# Mutating a helical minibinder against a YdhG-like protein

The target is a YdhG-like domain-containing protein from Actinomycetota, and the starting design is a helical minibinder of 78 residues.

Target sequence: MARDEVDAYLAAVPEPQRGTLMIVRARILDVLHDPEDSLTGRQPEECITYGIPTVKVEGRSIAGYAAYTRHCSYFPMSGAVLGKLEAELVGYITSRGTLRFAVDAPLSAELVRQLVRARQQDVLARGR

Starting design: VTEEQEAQLRQIWLDLFQDAADDLYEDITETNGTSDDDITTRVLDQGMTREEFIAFFVQEHRDEFREFMRLEYPELFQ

A model of the two together, with the target as the first chain:
Amino acid sequence: MARDEVDAYLAAVPEPQRGTLMIVRARILDVLHDPEDSLTGRQPEECITYGIPTVKVEGRSIAGYAAYTRHCSYFPMSGAVLGKLEAELVGYITSRGTLRFAVDAPLSAELVRQLVRARQQDVLARGR
Amino acid sequence: VTEEQEAQLRQIWLDLFQDAADDLYEDITETNGTSDDDITTRVLDQGMTREEFIAFFVQEHRDEFREFMRLEYPELFQ
């Protein structure tokens, strides 16, 4: 199943990135399972898209994450997300579609909550 | 989809995901391919430039790219 592919991706990732991404994965899913933070109330699904672990809700990509040798990355899936969080992202390397973080420093639960909520708001604002 | 709309879709995708392709390329070329996967092997054996790899990455994931864009920008598929 598609979750099995995400598990396989993570099993092949070396430490410390594997542990770091497992924390970020759990934090993304916690936001989408929490009735206070899930804006649709629909169950998230995990898959691989573009070779990257991705979390979707009703077919729409909400977040992705990946490990590289020297950093990890979070993918907000929209150009409208990171700009809303500039103050919270001070000290991170970012582009329109990518937030880098250190291999041993998972994004905090609060920052992940803000990222996932902003993407959900972006999805709803596009008139789905 | 017109040629102008296709160019818009490609540029939007690159804005969001070009960094993922760049990071993978840098990881492969800086570490001399510590991973044994097929993409790593192709980059090293073929001596791909960064630009060649980005084009390959887009083409390799073209179905996923179009599905993503159909959901995100349905107006460009009119």

The binder rests on the target through its first and third helices. In helix 1, Leu16, Phe17 and Ala20 face the target's Tyr50, Phe75, Met77 and Ser78, while a run of acidic residues reaches polar and basic groups nearby. Helix 3 passes the target's Tyr50 and ends beside Arg60, Arg119 and Arg126.

All structures and binding effects described here come from calculation, not experiment. Each design is made from, and compared with, the best one so far, called the reference. Mutations are always in the binder.

## 1. Ile39Val

Ile39, in helix 2, makes no lasting contact with the target. What happens when it is shortened to valine?

Result: The mutation is predicted to be neutral, and the reference stays. Val39 also makes no contact, so the target probably does not sense the missing carbon.

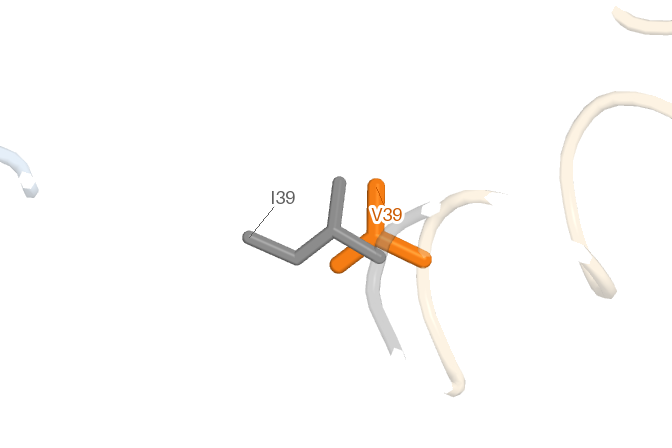
Ile39Val has no target residue near enough to draw; close-ups show old side chains in gray, new ones in orange and target residues in blue. These views use one predicted model apiece and draw its polar contacts as dashes; the discussion ignores those that don't recur across predictions.

## 2. Phe17Ile and His61Ala

Phe17 in helix 1 lies against the target's Tyr50 and Met77, and His61 in helix 3 also meets Tyr50. How does the binder fare with both rings replaced?

Result: The design is far inferior by the score and is dropped. No reliable bound arrangement emerges. Smaller side chains may leave the target's Tyr50 poorly covered, though the two effects cannot be separated.

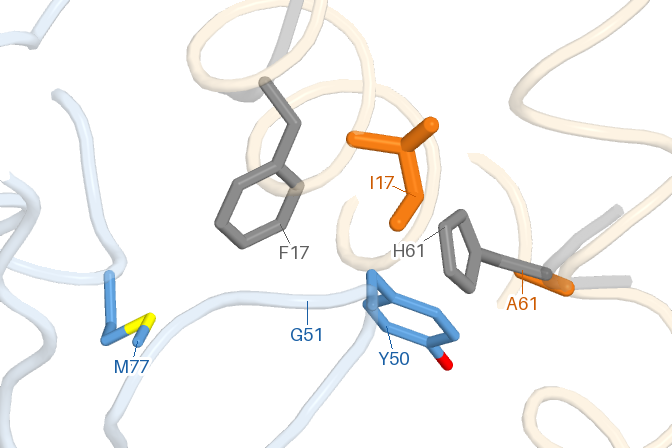
Phe17Ile and His61Ala with the target's Tyr50, Gly51 and Met77.

## 3. Leu16Ile, Phe17Ile and Leu24Val

In helix 1, Leu16 contacts the target's Met77 and Ser78, Phe17 contacts Tyr50 and Met77, and Leu24 grazes Tyr68. What do these alternative nonpolar residues do?

Result: Predicted affinity falls steeply, the binder's position becomes uncertain, and the reference is kept. Isoleucine and valine branch close to the backbone, which could spoil both the helix and its fit.

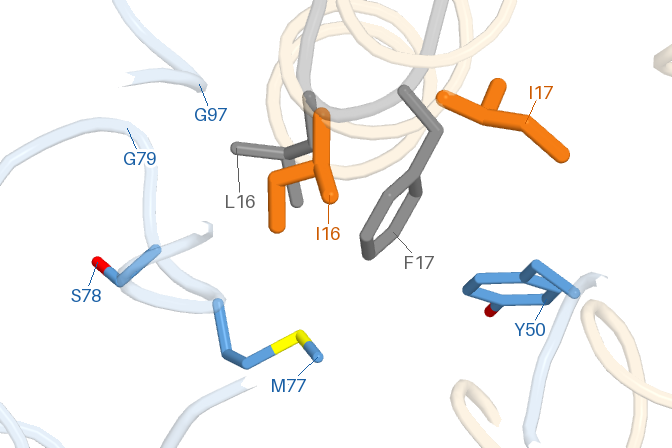
Leu16Ile and Phe17Ile with the target's Tyr50, Met77, Ser78, Gly79 and Gly97.

## 4. Phe17His

What follows when Phe17 alone, still against the target's Tyr50 and Met77, becomes histidine?

Result: The calculation strongly disfavors the mutation and finds no convincing complex, so Phe17 stays. Histidine is aromatic but smaller and more polar, suggesting that a ring alone is not enough on this nonpolar patch.

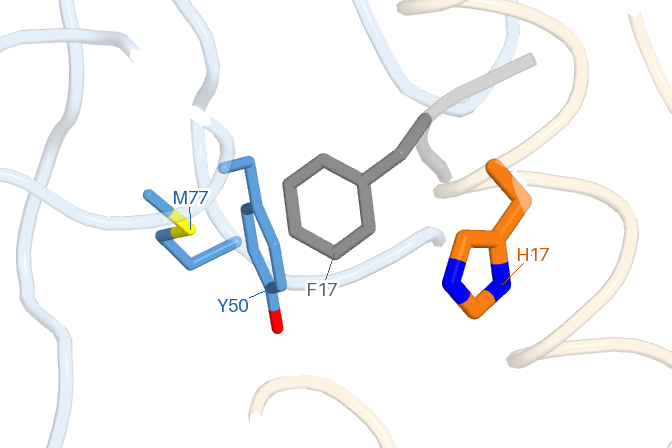
Phe17His with the target's Tyr50 and Met77.

## 5. Ala20Met, Asp63Arg, Phe65Met and Leu71Gly

Ala20 in helix 1 touches the target's Phe75. In helix 3, Asp63 has no partner, Phe65 brushes the target's Tyr50, and Leu71 leans on its Arg60. What is the combined effect of mutating them?

Result: The design is superior by the score and becomes the reference. Met20 reaches the target's Tyr50 and Ile52 as well as Phe75, and the Gly71 backbone hydrogen-bonds to Arg60. Arg63 and Met65 engage no more than their predecessors.

The binder's Asp23 gains a hydrogen bond to the target's Ser73 and Glu26 a salt bridge to Arg100, while the Asp15 bridge to Arg96 and some packing disappear. Methionine plausibly fills space that alanine left empty, but no mutation can be credited individually.

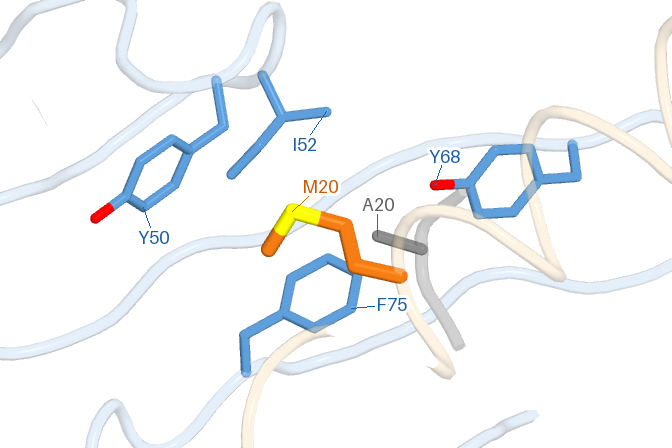
Ala20Met with the target's Tyr50, Ile52, Tyr68 and Phe75.

## 6. Asp19Ile and Met65Leu

Asp19 in helix 1 rests against the target's Ser95 and hydrogen-bonds to it, while Met65 in helix 3 skims Tyr50. How do isoleucine and leucine compare?

Result: The pair is predicted to weaken binding greatly and is discarded. The binder has no well-defined placement. Isoleucine cannot supply the side-chain hydrogen bond, a possible cause, although Met65Leu may contribute.

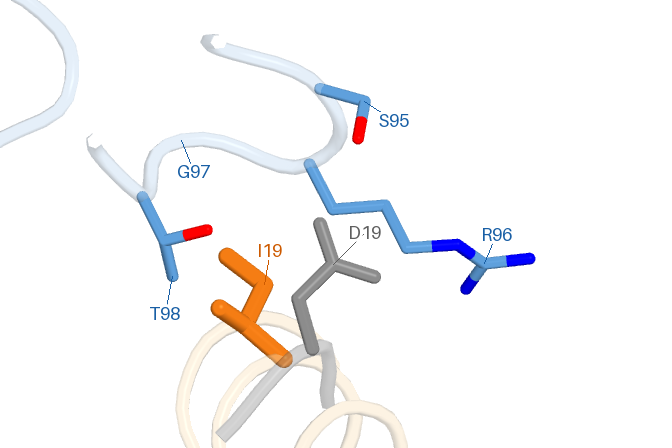
Asp19Ile with the target's Ser95, Arg96, Gly97 and Thr98.

## 7. Tyr73His

The binder's Tyr73, in the loop after helix 3, just brushes the target's Arg126. What does histidine do here?

Result: Predicted affinity rises, and His73 is carried forward. It has no persistent target contact. Elsewhere, the binder's Asp23 packs against the target's His71 again, and Glu26 loses its bridge to Arg100. These shifts do not clearly explain the gain.

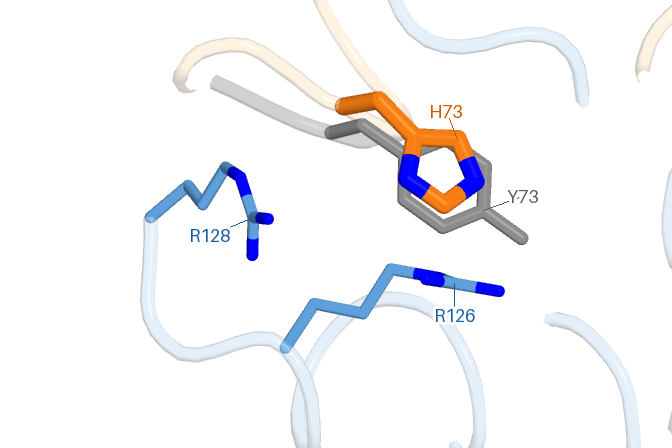
Tyr73His with the target's Arg126 and Arg128.

## 8. Glu72Gln

Glu72, at the end of helix 3, forms salt bridges with the target's Arg60, Arg119 and Arg126. It also bonds to Arg126 through its backbone and sits near the like-charged Asp122. What happens when its charge is removed?

Result: The mutation is predicted to be severely deleterious, so Glu72 remains. Gln72 holds only a hydrogen bond to the target's Arg119. Since the shapes are so similar, attraction to the arginines probably far outweighs any repulsion from Asp122.

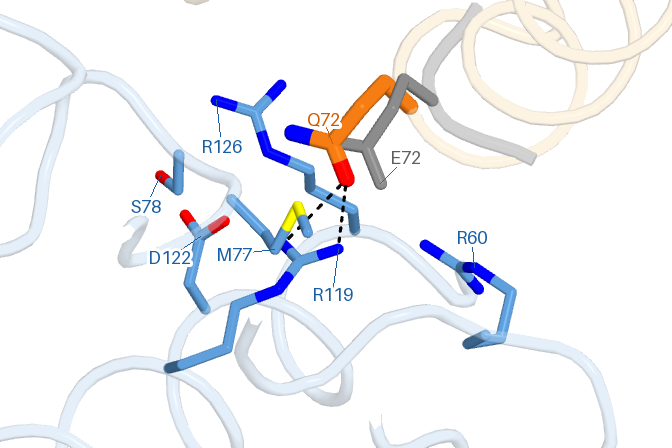
Glu72Gln with the target's Arg60, Met77, Ser78, Arg119, Asp122 and Arg126.

## 9. Glu64Tyr

Glu64 in helix 3 lies along the target's Thr49 and Tyr50 and hydrogen-bonds to the Tyr50 backbone. How does an aromatic side chain fare?

Result: The design is disfavored by the calculation and set aside. Tyr64 keeps the packing and bonds to the target's Tyr50 through its own backbone, but the bond to the Tyr50 backbone is gone. That loss may outweigh the contacts gained along helix 1.

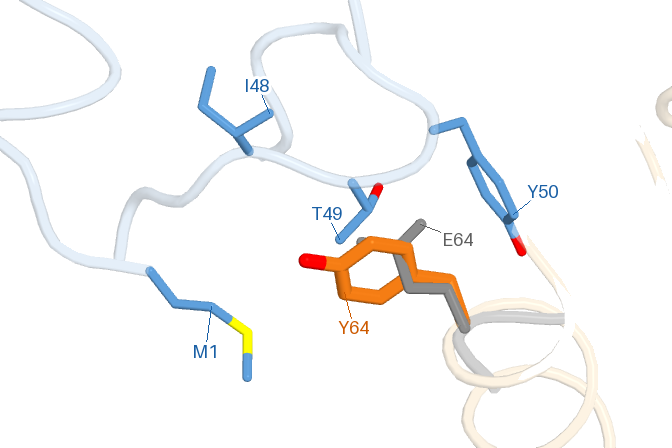
Glu64Tyr with the target's Met1, Ile48, Thr49 and Tyr50.

## 10. Asp19Gln, Asp27Ser and Glu64Phe

In helix 1, Asp19 hydrogen-bonds to the target's Ser95, while Asp27 touches Tyr68 and bonds to the side chain and backbone of Thr69. Glu64 in helix 3 meets Thr49 and Tyr50. What if all three become neutral?

Result: Predicted affinity drops sharply, no trustworthy binding mode is found, and the reference stands. Disturbing several polar anchors at once is a likely reason, with each one's share unknown.

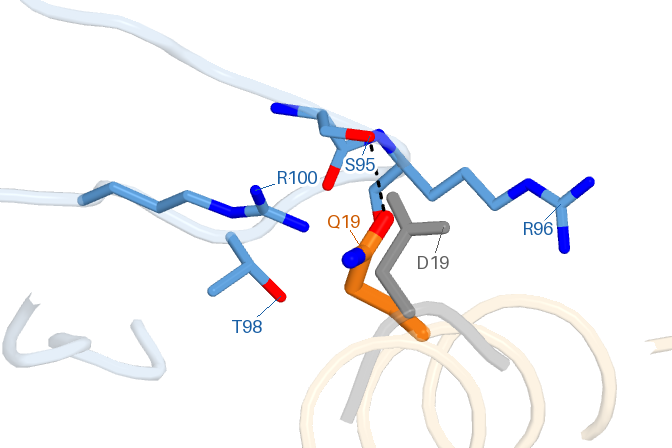
Asp19Gln with the target's Ser95, Arg96, Thr98 and Arg100.

## 11. Pro74Trp

Pro74, in the loop after helix 3, has no regular target partner. What does tryptophan do in its place?

Result: This design is much inferior by the score, with no dependable docked structure, and Pro74 is retained. Contacts do not explain this. Proline may shape the loop just beyond the binder's Glu72, or tryptophan may be too bulky.

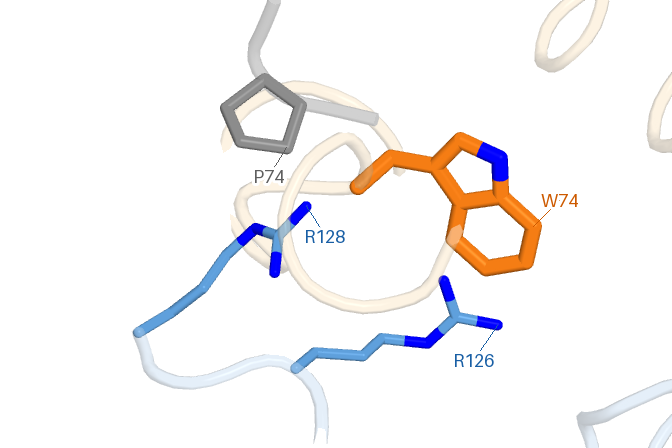
Pro74Trp laid onto the reference's pose, with the target's Arg126 and Arg128.

## 12. Gln11Arg, Glu26Arg and Glu60Lys

The binder's Gln11 and Glu26 in helix 1 and Glu60 in helix 3 currently lack stable target contacts. What comes of making them positive?

Result: The set is predicted to strengthen binding and enters the reference. Arg11 and Lys60 remain free, and Arg26 sits near the target's like-charged Arg100, which would ordinarily be unfavorable. However, the binder's Asp15 regains its bridge to the target's Arg96, and Asp19 packs against Thr98. The benefit may therefore be indirect, and it cannot be assigned to one mutation.

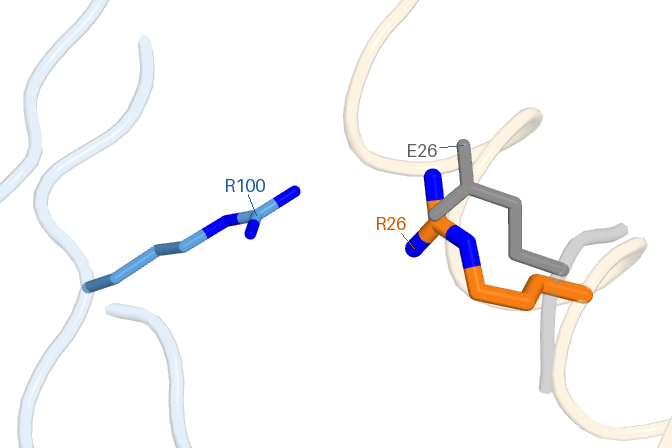
Glu26Arg with the target's Arg100.

## 13. Asp23Asn and Glu64Tyr

Asp23 in helix 1 contacts the target's Tyr68, hydrogen-bonds to His71 and forms a salt bridge with Arg100. Glu64 in helix 3 packs along Thr49 and Tyr50, bonding to the latter's backbone. How do asparagine and tyrosine perform together?

Result: The combination is predicted to be deleterious and is not kept. Asn23 preserves everything but the salt bridge, Tyr64 again loses the bond to the target's Tyr50 backbone, and the binder's Phe17 slips off Tyr50. Glu64Tyr was already disfavored alone, so the cost of Asp23Asn is unclear.

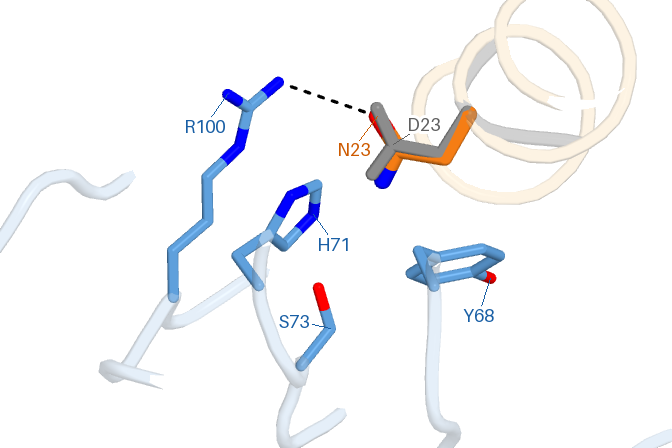
Asp23Asn with the target's Tyr68, His71, Ser73 and Arg100.

## 14. Leu9Ile and Asn32Gly

Neither Leu9 in helix 1 nor Asn32 in the following loop steadily touches the target. What does changing them do?

Result: The calculation favors this design, which becomes the reference. Neither new residue makes contact, but the binder's Leu16 now packs against the target's Met77, Leu24 meets Tyr68, and Thr31 hydrogen-bonds to Thr69. Asp19 leaves the target's Thr98, and Glu72 loses its backbone bond to Arg126. Glycine may ease the turn and let helix 1 settle, though Leu9Ile could matter too.

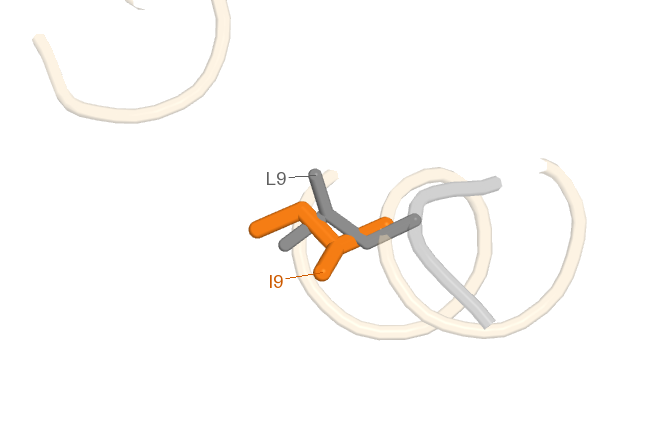
Leu9Ile, with no target residue close enough to draw.

## 15. Glu64Asp

Glu64 in helix 3 still touches the target's Thr49 and Tyr50 and bonds to the Tyr50 backbone. What does a shorter acid do?

Result: Predicted affinity is about unchanged, so Glu64 stays. Asp64 preserves these contacts and adds a bond from its own backbone to the target's Tyr50. Taken with the tyrosine result, this suggests the carboxylate matters more than its exact reach.

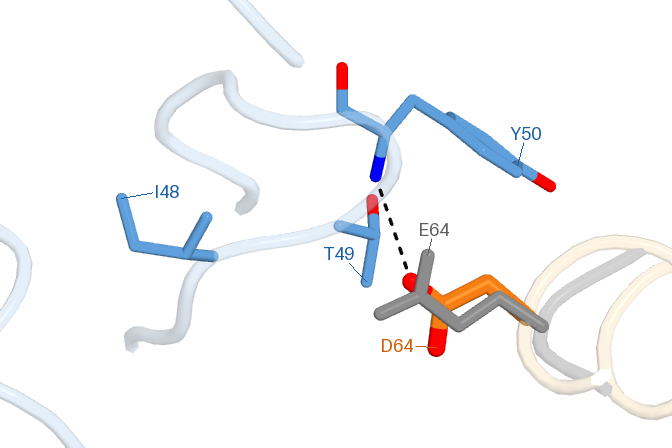
Glu64Asp with the target's Ile48, Thr49 and Tyr50.

## 16. Phe17Trp, Asp19Val, Glu64Ala and Glu72Arg

In helix 1, Phe17 contacts the target's Tyr50 and Met77, and Asp19 bonds to Ser95. In helix 3, Glu64 meets Thr49 and Tyr50, and Glu72 pairs with Arg60, Arg119 and Arg126. What follows from replacing them all?

Result: The design is heavily disfavored by the calculation, yields no credible complex, and is dropped. Arg72 would put a positive charge among the target's arginines, a likely conflict, but the other mutations may also hurt.

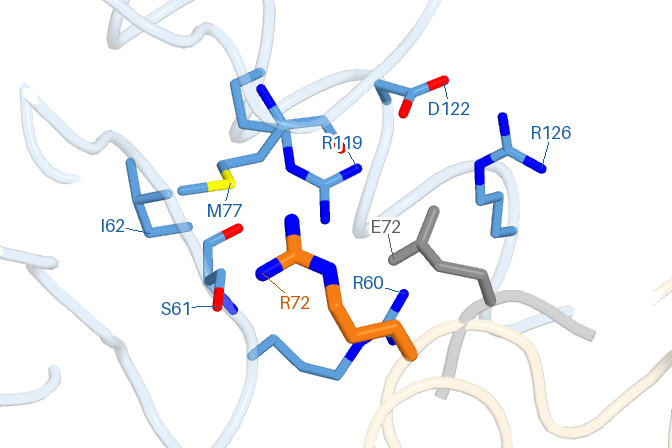
Glu72Arg laid onto the reference's pose, with the target's Arg60, Ser61, Ile62, Met77, Arg119, Asp122 and Arg126.

## 17. Arg10Leu

Arg10 in helix 1 has no enduring contact with the target. What is the effect of trading its charge for leucine?

Result: The design is about level by the score, leaving the reference in place. Leu10 also makes no contact, and both residues suit a helix, which may explain the tolerance.

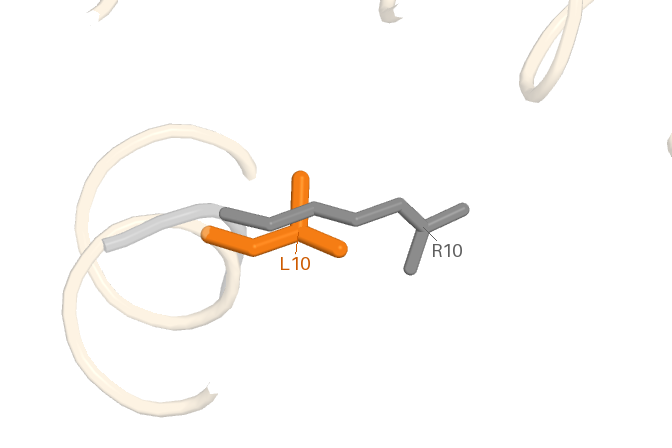
Arg10Leu, with no target residue within drawing range.

## 18. Asp38Glu

Asp38 in helix 2 lies outside the interface. What happens when it is lengthened to glutamate?

Result: The mutation is predicted to be neutral and is not adopted. Glu38 keeps the charge and stays clear of the target. The binder's Asp19 picks up packing against the target's Ser95, with no evident benefit.

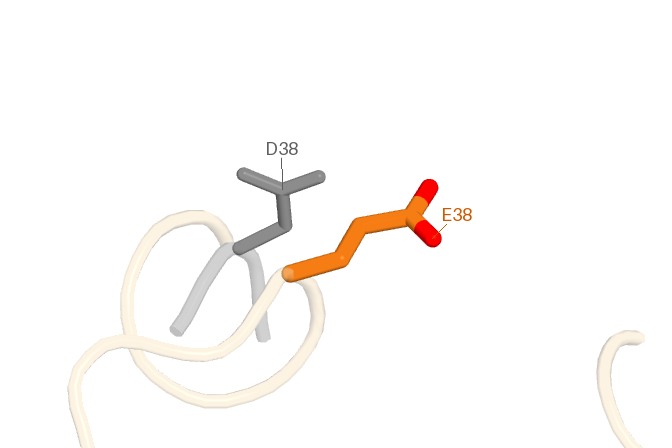
Asp38Glu, with no target residue nearby to show.

## 19. Phe68Leu

The binder's Phe68, in helix 3, presses against the target's Ser61 and Met77. How does leucine compare?

Result: Predicted affinity falls, and Phe68 is kept. Leu68 only grazes the target's Tyr50, Ser61, Met77 and Arg119. Helix 1 trades contacts, losing those gained in design 14 while adding others. Leucine is probably too small to fill the ring's space.

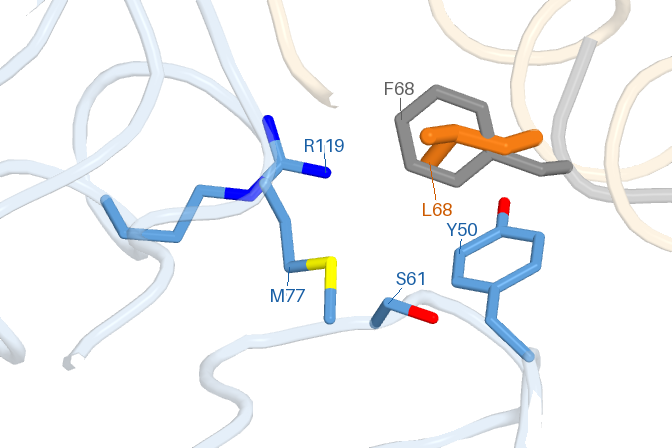
Phe68Leu with the target's Tyr50, Ser61, Met77 and Arg119.

## The final design

Design 14 is the best overall, far superior to the start by the score, with a confidently predicted interface. It carries Leu9Ile, Gln11Arg, Ala20Met, Glu26Arg, Asn32Gly, Glu60Lys, Asp63Arg, Phe65Met, Leu71Gly and Tyr73His.

Final sequence: VTEEQEAQIRRIWLDLFQDMADDLYRDITETGGTSDDDITTRVLDQGMTREEFIAFFVQKHRREMREFMRGEHPELFQ

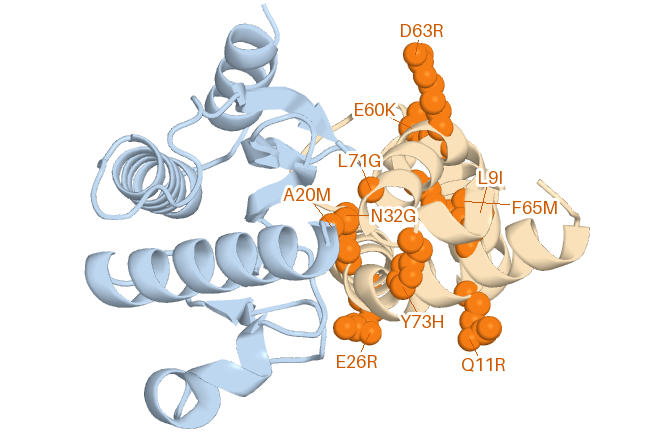
The final complex, with the target pale blue, the binder pale orange and side chains that differ from the start as orange spheres.

## What this target wants from a binder

The predictions favor large nonpolar side chains over the target's Tyr50, Ile52, Phe75 and Met77. Single mutations support phenylalanine at binder positions 17 and 68. Met20 extends this core, though it arrived with other changes, and the binder's Trp13, Leu16 and His61 complete the modelled cover.

Around that core, they favor acids. The binder's Glu72 belongs among the target's Arg60, Arg119 and Arg126, and position 64 takes glutamate or aspartate to bond with the Tyr50 backbone. The binder's Asp15, Asp19, Asp23 and Asp27 pair with the target's Arg96, Ser95, Arg100 and Thr69 respectively, although none was tested alone.

The calculations argue against a smaller or more polar residue at binder position 17, leucine at 68, tyrosine at 64, loss of the charge at 72, and tryptophan for Pro74. Positions outside the interface still deserve attention: some are indifferent, while changes at others accompany predicted gains, perhaps by adjusting how the helices sit.